# A helical minibinder against a phage tail assembly chaperone

The starting design is a 63-residue minibinder that lays its first helix across a phage tail assembly chaperone from Eikenella corrodens.

Target sequence: MAEAERQARRYFKLHKPIKDREQSKWDALEQIYQQTGIRKPDLDNPPVIPPAVTHVWAWFFELNRARQSGMGLNPLSWGEIDAYCRLTGQRMQRWELNLLVIFDTAFLDVMQKDETEVKEGLDNAETDV

Starting binder sequence: PLSDLEIDMRIDMMRFHNRQKISTLTRAVAKTSDGGKIARLRRRVARYRRRLRILLAMPPRHQ

The predicted pose of the binder on its target:
Amino acid sequence: MAEAERQARRYFKLHKPIKDREQSKWDALEQIYQQTGIRKPDLDNPPVIPPAVTHVWAWFFELNRARQSGMGLNPLSWGEIDAYCRLTGQRMQRWELNLLVIFDTAFLDVMQKDETEVKEGLDNAETDV
Amino acid sequence: PLSDLEIDMRIDMMRFHNRQKISTLTRAVAKTSDGGKIARLRRRVARYRRRLRILLAMPPRHQ
């Protein structure tokens, strides 16, 4: 579980949009490689979800698509997870459910960091371009 | 290269990001009385709304 959480956080940090842009850190690393031939460490050693839990990782991606977001950043609810299981026929063991919640927590932590910076007005300096 | 599932996740992260920016900046407009700052914030909101519209029109790639 700790390794899976660590890799999930690496993934979200690399792939989230940066500030007022659609480009991620991952896209920037790929661009550096295309322009210079240099593979920075995170491009050369990308986040890898442990094989034993990639099914939970995939479940998180599908559930995240259905996430309610209009009133702020909300954790995946037990109701949303239950509906997903009923509609797809998935059966989740307790440890898989716990890991799903760990992924959701990691995602929200990473994504909410940008919201805090917007409140402080940091985005204004980059959008005047 | 990103798999279809990873591409879908990236699009979902972009949708989420744009929704959060719209929400946060709309609240900031409501709290601000300076007309110049309001205009700048509204232009940013409009930019995020256009990006979100494009992202929402994209069909899922993973089946």

Along that helix, the binder's Leu5, Met9, Met13 and Phe16 rest on a largely nonpolar target surface that includes Phe12, Phe60, Phe61, Leu73, Phe107 and Met111. Binder Arg10 and Asp12 form salt bridges with target Asp27 and Arg65, respectively. From the second helix, Tyr48 and Arg51 reach a target loop at Asp20 and Glu22.

Nothing here is measured in a laboratory: structures and effects alike are computed. Each variant is compared with the reference, the best design up to that point, and substitutions are always in the binder.

## The face of the first helix

After aspartate is put in place of Leu5 and methionine in place of Arg10, the binder is predicted to bind more loosely. In the reference, Leu5 lies against target Ala58 and Phe61, while Arg10 hydrogen-bonds to target His15 and Ser24 and pairs with Asp27. The variant cannot be placed reliably. Either a charge on a nonpolar patch or the loss of polar bonds could be responsible.

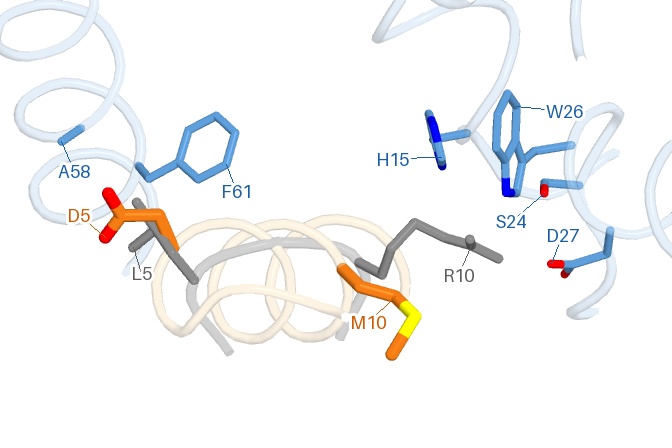
Aspartate in place of Leu5 and methionine in place of Arg10, overlaid on the reference pose near target His15, Asp27, Ala58 and Phe61, with old side chains gray, new ones orange and target residues blue. Here and below, any dashes link polar atoms that lie close in one sampled model; some don't hold up in repeat predictions, and the text doesn't count them.

Tyrosine in place of Phe16 is predicted to be favorable for binding. The phenylalanine touches target Ser69, Leu73, Phe107 and Met111. Tyrosine keeps Leu73 and Met111 and adds a hydrogen bond to target Glu115, which suggests that a ring with a polar tip suits this edge of the nonpolar surface. The variant becomes the reference.

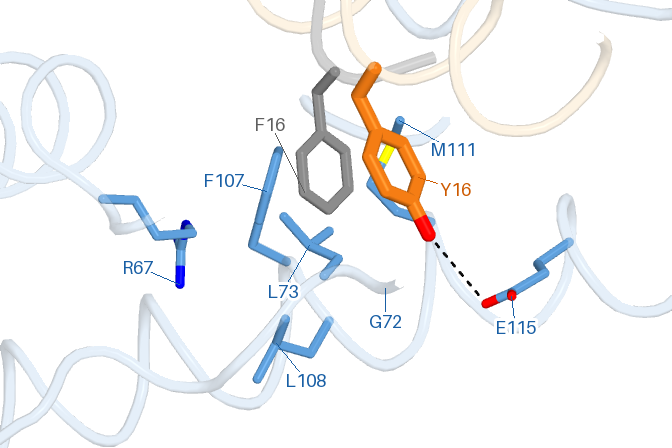
Tyrosine in place of Phe16, with target Leu73, Phe107, Met111 and Glu115.

## The tail and the flanks of the helix

The variant with asparagine in place of Pro60 is expected to bind more weakly than the reference. Proline, in the binder's tail, only grazes target Arg65, whereas asparagine hydrogen-bonds to it. That contact does not explain the decline, though proline's restraint on the backbone may matter.

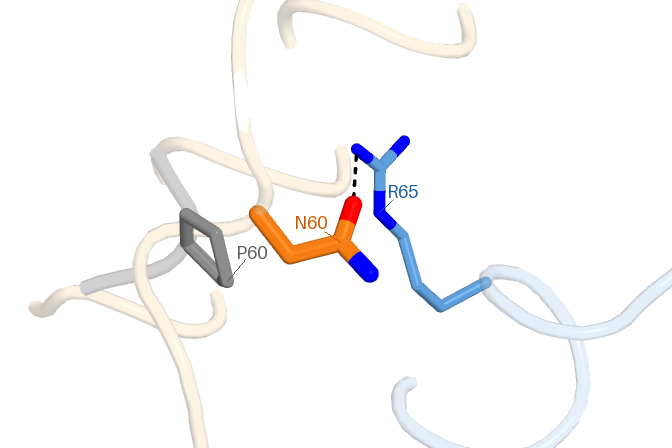
Asparagine in place of Pro60, with target Arg65.

Introducing isoleucine in place of Leu5, asparagine in place of Arg10, histidine in place of Ser23 and alanine in place of Pro60 decreases the predicted affinity. Isoleucine keeps target Phe61 but loses Ala58. Asparagine hydrogen-bonds to target Tyr11 and His15 but forfeits the Asp27 salt bridge. Histidine settles against target Met71, and alanine, like proline, only brushes Arg65. The cost cannot be assigned to any one change.

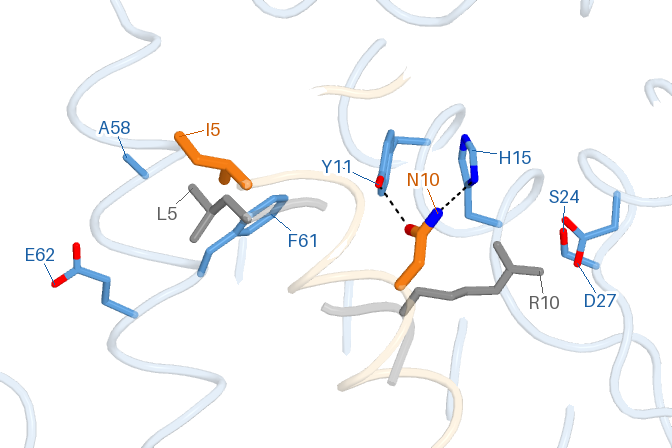
Isoleucine in place of Leu5 and asparagine in place of Arg10, with target Tyr11, His15, Asp27, Ala58 and Phe61.

When leucine in place of Glu6 and serine in place of Met13 enter the reference, modelled binding is greatly weakened. Glu6 hydrogen-bonds to target Tyr11, and Met13 nestles among target Phe12, His15, Lys16, Phe107 and Met111. No dependable structure emerges for the variant. Serine is probably too small and polar to fill that pocket, although the leucine may share the blame.

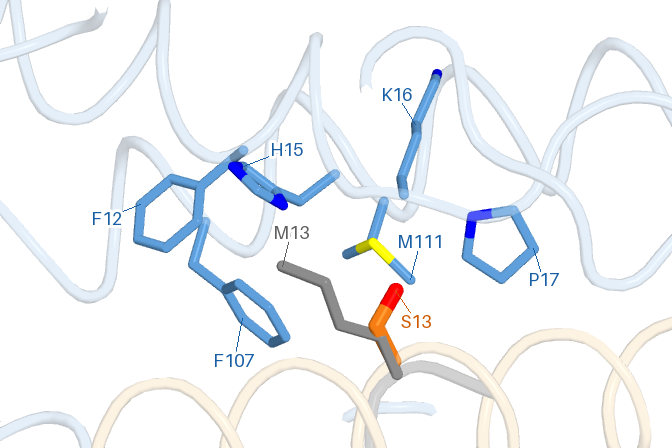
Serine in place of Met13, overlaid on the reference pose among target Phe12, His15, Phe107 and Met111.

After lysine is put in place of Arg15, the binder is predicted to bind as before. The arginine sits near the like charge of target Arg65, and lysine makes no lasting contact. Easing that apparent repulsion brings no evident benefit, and Arg15 stays.

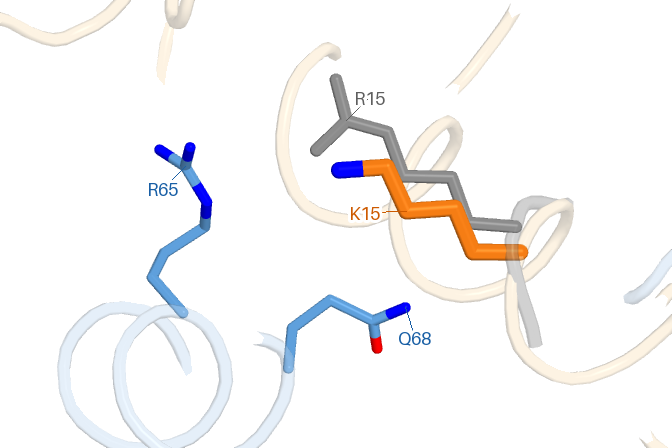
Lysine in place of Arg15, with target Arg65 and Gln68.

Methionine in place of Lys21 is expected to be neutral for binding. In the current reference, the lysine hardly reaches target Lys19. Methionine leans on target Val118, and binder His17 gains contact with Lys19, but these additions appear to count for little. Lys21 is retained.

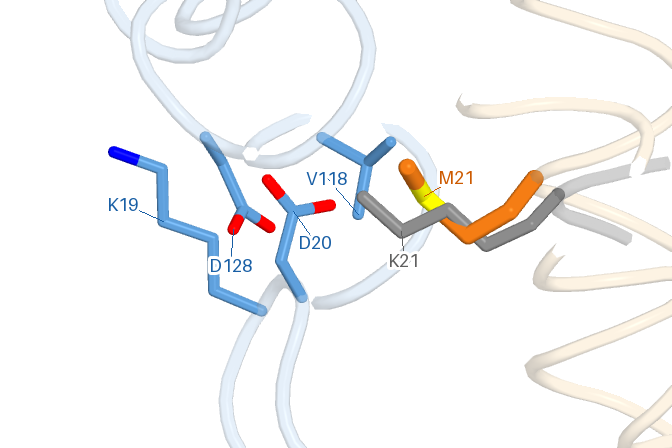
Methionine in place of Lys21, with target Lys19, Asp20 and Val118.

## The acidic rim of the site

The variant with lysine in place of Thr24 and tyrosine in place of His62 is predicted to bind more strongly, and it becomes the reference. Threonine's contact with target Val118 disappears, and lysine finds no stable partner. Tyrosine lies against target Glu62 and hydrogen-bonds to it, just as histidine does. The contacts leave the gain unexplained.

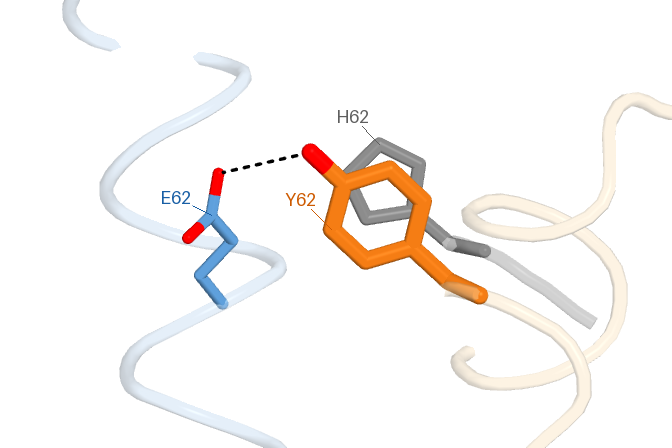
Tyrosine in place of binder His62, with target Glu62.

Introducing lysine in place of Met14 and tyrosine in place of Leu25 increases the computed affinity. Methionine touches target Pro17 and Glu22; lysine keeps Pro17 and forms a salt bridge with Asp27. Leucine has no regular partner, whereas tyrosine hydrogen-bonds to target Asp20. Both plausibly complement the acidic rim. Elsewhere, binder Leu2 gains target Ala58 and Phe61, while binder Glu6 loses its bond to Tyr11. The pair is carried forward.

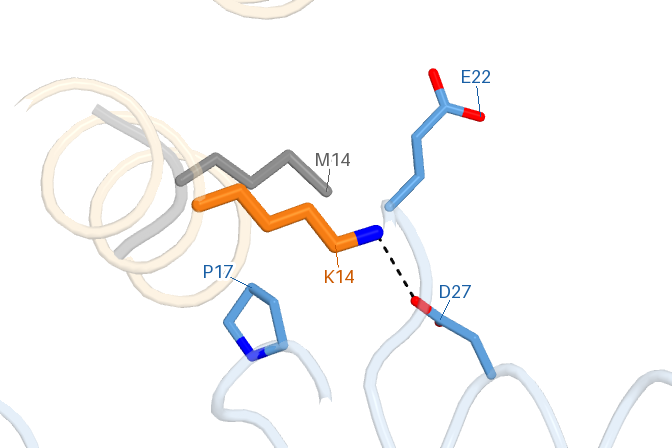
Lysine in place of Met14, with target Pro17, Glu22 and Asp27.

## The second helix and the aromatic patch

When leucine in place of Arg40 and lysine in place of Arg43 enter the reference, predicted binding is essentially unchanged. Neither position holds a persistent target contact before or after, which probably explains the tolerance. Both arginines stay.

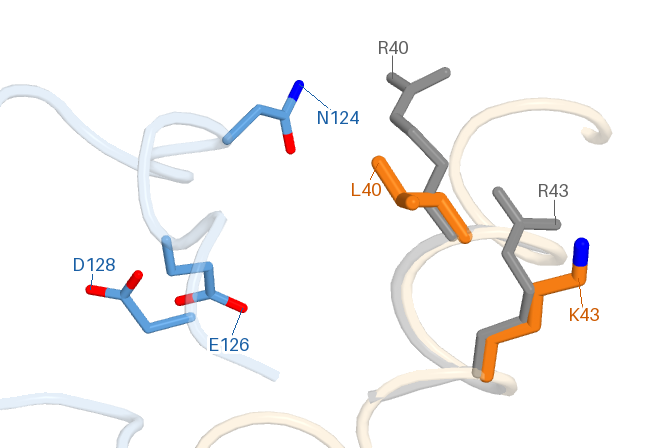
Leucine in place of Arg40 and lysine in place of Arg43, with target Asn124, Glu126 and Asp128.

After tyrosine is put in place of Arg10 and serine in place of Arg40, the binder is expected to bind far more loosely. Arg10 rests on target His15 in the reference, and the variant has no trustworthy pose. Since Arg40 makes no stable contact and tolerates leucine, suspicion falls on the broad ring at position 10, though serine could also weaken the second helix.

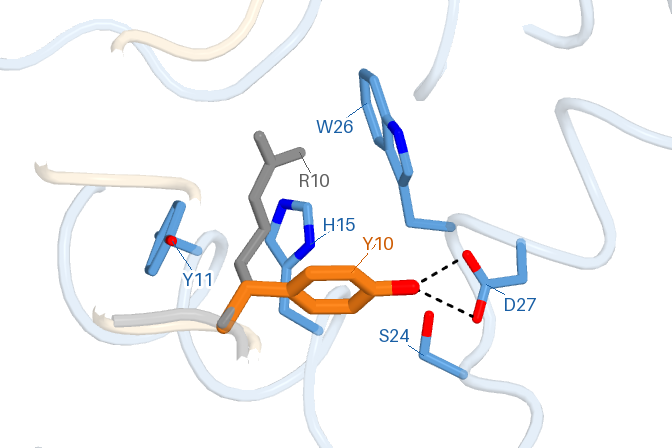
Tyrosine in place of Arg10, with target Tyr11, His15, Ser24 and Asp27.

Phenylalanine in place of Leu5, together with tyrosine in place of Arg40, is predicted to be strongly unfavorable. Phenylalanine touches target Phe61 and Glu62 as leucine does, and position 40 remains unengaged. However, binder Leu2 loses target Ala58 and Phe61, and binder Asp12 loses a hydrogen bond to target Asn64. The larger ring may disturb how the start of the helix sits.

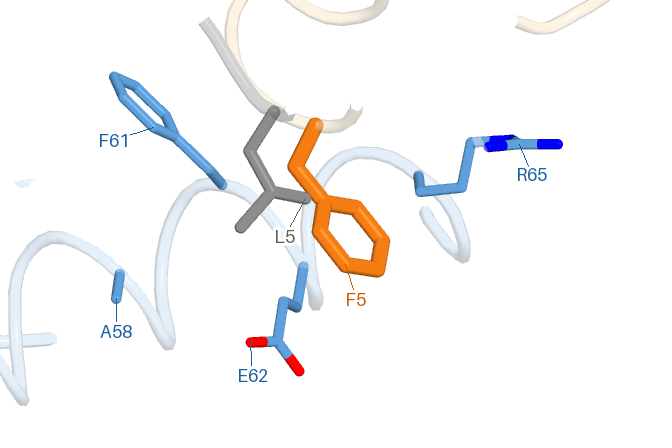
Phenylalanine in place of Leu5, with target Ala58, Phe61 and Glu62.

The variant with leucine in place of Glu6, methionine in place of Asp8, phenylalanine in place of Met13 and glutamine in place of Tyr16 shows much weaker predicted binding. In the reference, Glu6 lies on target Phe61, Asp8 skims Arg65, Met13 fills its pocket and Tyr16 covers Leu73 and Met111. The new arrangement is too uncertain to interpret. A rigid ring may fit the pocket poorly, and glutamine offers less nonpolar surface than tyrosine, but neither is tested alone.

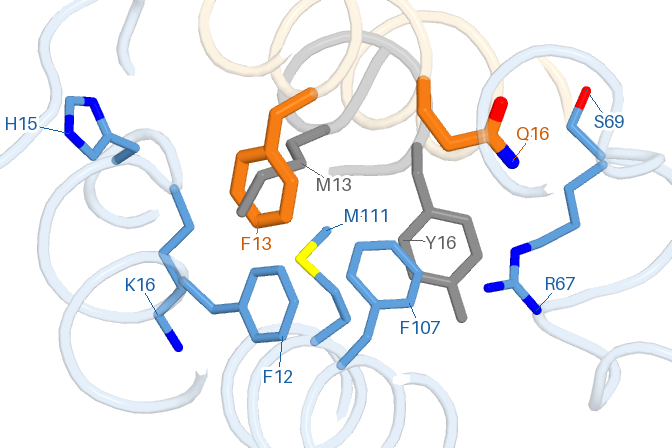
Phenylalanine in place of Met13 and glutamine in place of Tyr16, with target Phe12, His15, Phe107 and Met111.

Introducing serine in place of Pro1, phenylalanine in place of Met9, isoleucine in place of His17 and arginine in place of Lys21 raises the expected affinity. Position 1 stays clear of the target. Phenylalanine keeps methionine's contacts with target Phe60, Phe61, Asn64 and Phe107 and extends to Tyr11 and Phe12, apparently a good match for this aromatic patch.

Isoleucine gives up histidine's bond to the target Lys19 backbone, keeps Pro17, and adds Lys16 and Met111. Arginine trades the salt bridges that lysine now makes with target Asp20 and Glu115 for hydrogen bonds to the backbone of target Ile18 and Arg21. The credit cannot be divided, and all four enter the reference.

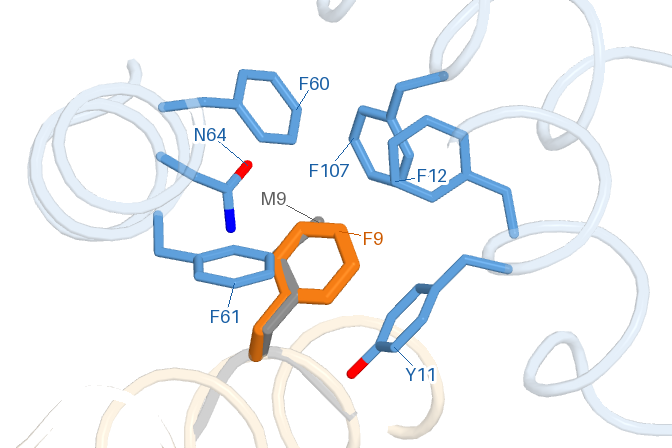
Phenylalanine in place of Met9, with target Tyr11, Phe12, Phe60, Phe61 and Phe107.

## Around the central pocket

When arginine in place of Glu6 and glycine in place of Tyr48 enter the reference, computed binding is sharply weakened. Glutamate lies against target Tyr11 and Phe61, while arginine keeps only Phe61. Glycine abandons tyrosine's hydrogen bond to target Asp20 and may loosen the second helix. Binder Arg10 also loses target Tyr11, and binder Met13 loses Phe12, suggesting that the disturbance spreads.

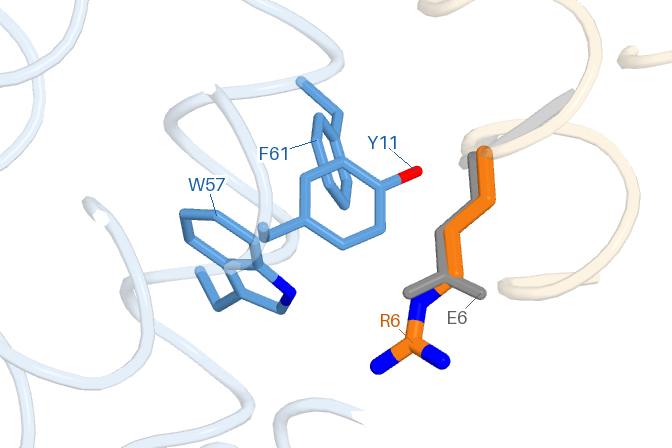
Arginine in place of Glu6, with target Tyr11, Trp57 and Phe61.

After tyrosine is put in place of Arg10 and aspartate in place of Tyr16, the binder is predicted to bind far more loosely. Position 10 keeps contact with target His15 but exchanges hydrogen bonds to Tyr11 and His15 for bonds to Ser24 and Asp27. Aspartate retains target Leu73, loses Met111 and brings a charge to a nonpolar surface. Both substitutions may contribute, and the new bonds evidently do not compensate.

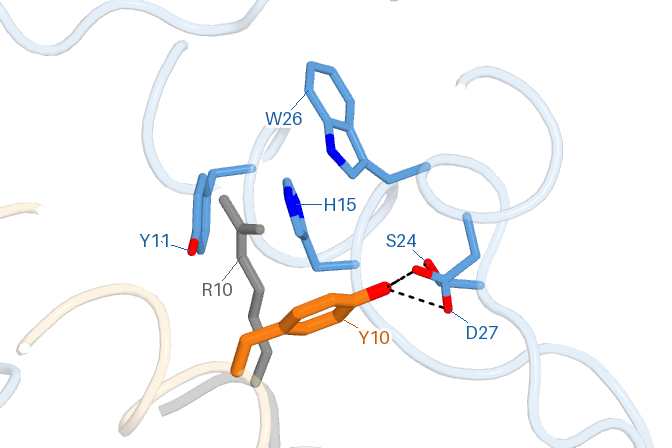
Tyrosine in place of Arg10, with target Tyr11, His15, Ser24, Trp26 and Asp27.

Leucine in place of Glu6, on its own, is predicted to be unfavorable for binding. It touches target Tyr11 and Phe61 just as glutamate does, although binder Leu2 loses Phe61. These contacts say little about why glutamate is preferred. The decline is smaller than in the earlier variants containing this leucine, hinting that their other substitutions add to the cost.

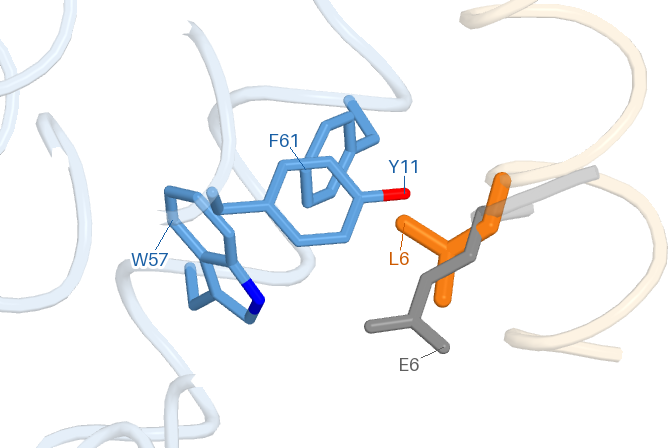
Leucine in place of Glu6, with target Tyr11, Trp57 and Phe61.

The variant with phenylalanine in place of Asp12 and glutamate in place of Met13 is expected to bind much more weakly. Aspartate here only skirts target Asn64 and Arg65, whereas phenylalanine packs against Asn64, Leu73 and Phe107. Glutamate touches target Pro17 and Phe107 but loses methionine's hold on Phe12, His15, Lys16 and Met111. Binder Lys14 also loses its salt bridge to target Asp27. Poor filling of the pocket plausibly outweighs the added packing.

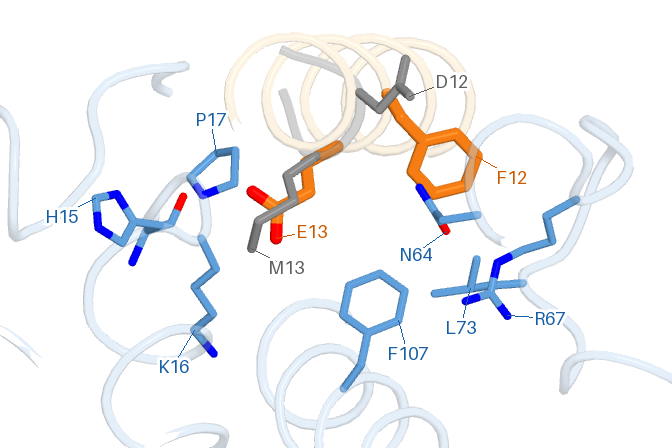
Phenylalanine in place of Asp12 and glutamate in place of Met13, with target His15, Pro17, Asn64, Leu73 and Phe107.

## The whole interface

The best design is the reference that carries Ser1, Phe9, Lys14, Tyr16, Ile17, Arg21, Lys24, Tyr25 and Tyr62. It is predicted to bind far better than the starting design, with a confidently modelled interface.

Final binder sequence: SLSDLEIDFRIDMKRYINRQRISKYTRAVAKTSDGGKIARLRRRVARYRRRLRILLAMPPRYQ

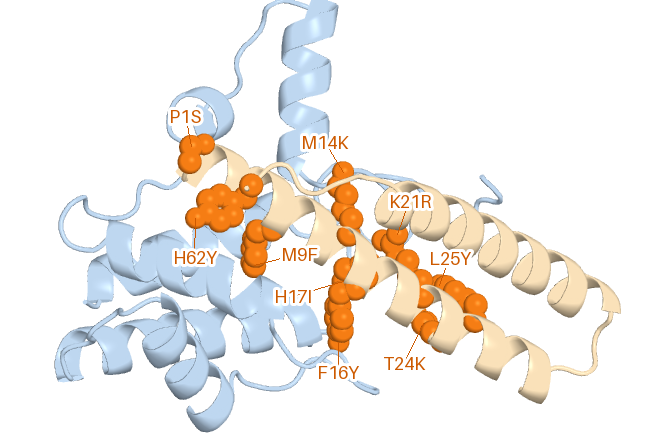
The final complex, with the target pale blue, the binder pale orange and side chains that differ from the start as orange spheres.

The predictions favor a continuous nonpolar stripe on the binder's first helix. Leucines at positions 2 and 5 cover target Ala58 and Phe61, phenylalanine at 9 meets the aromatic patch, flexible methionine at 13 fills the pocket, and isoleucine at 17 rests on target Pro17 and Met111. Tyrosine at 16 is the only gain traced to a single substitution, although its bond to target Glu115 does not persist.

Around this stripe, the models favor keeping binder Glu6 and Arg10 beside target Tyr11, and offering positive charges and hydrogen-bond donors to the acidic rim. Binder Lys14 meets target Asp27, binder Tyr25, Arg44 and Tyr48 meet Asp20, and binder Arg47 and Arg51 meet Asp128 and Glu22, respectively. Binder Arg21 bonds to the target loop's backbone.

The predictions disfavor leucine at binder position 6 and asparagine at 60, each tested alone. On the weaker evidence of combined substitutions, they also argue against replacing Leu5, Arg10 or Met13, putting a smaller polar residue at 16, or placing glycine at 48.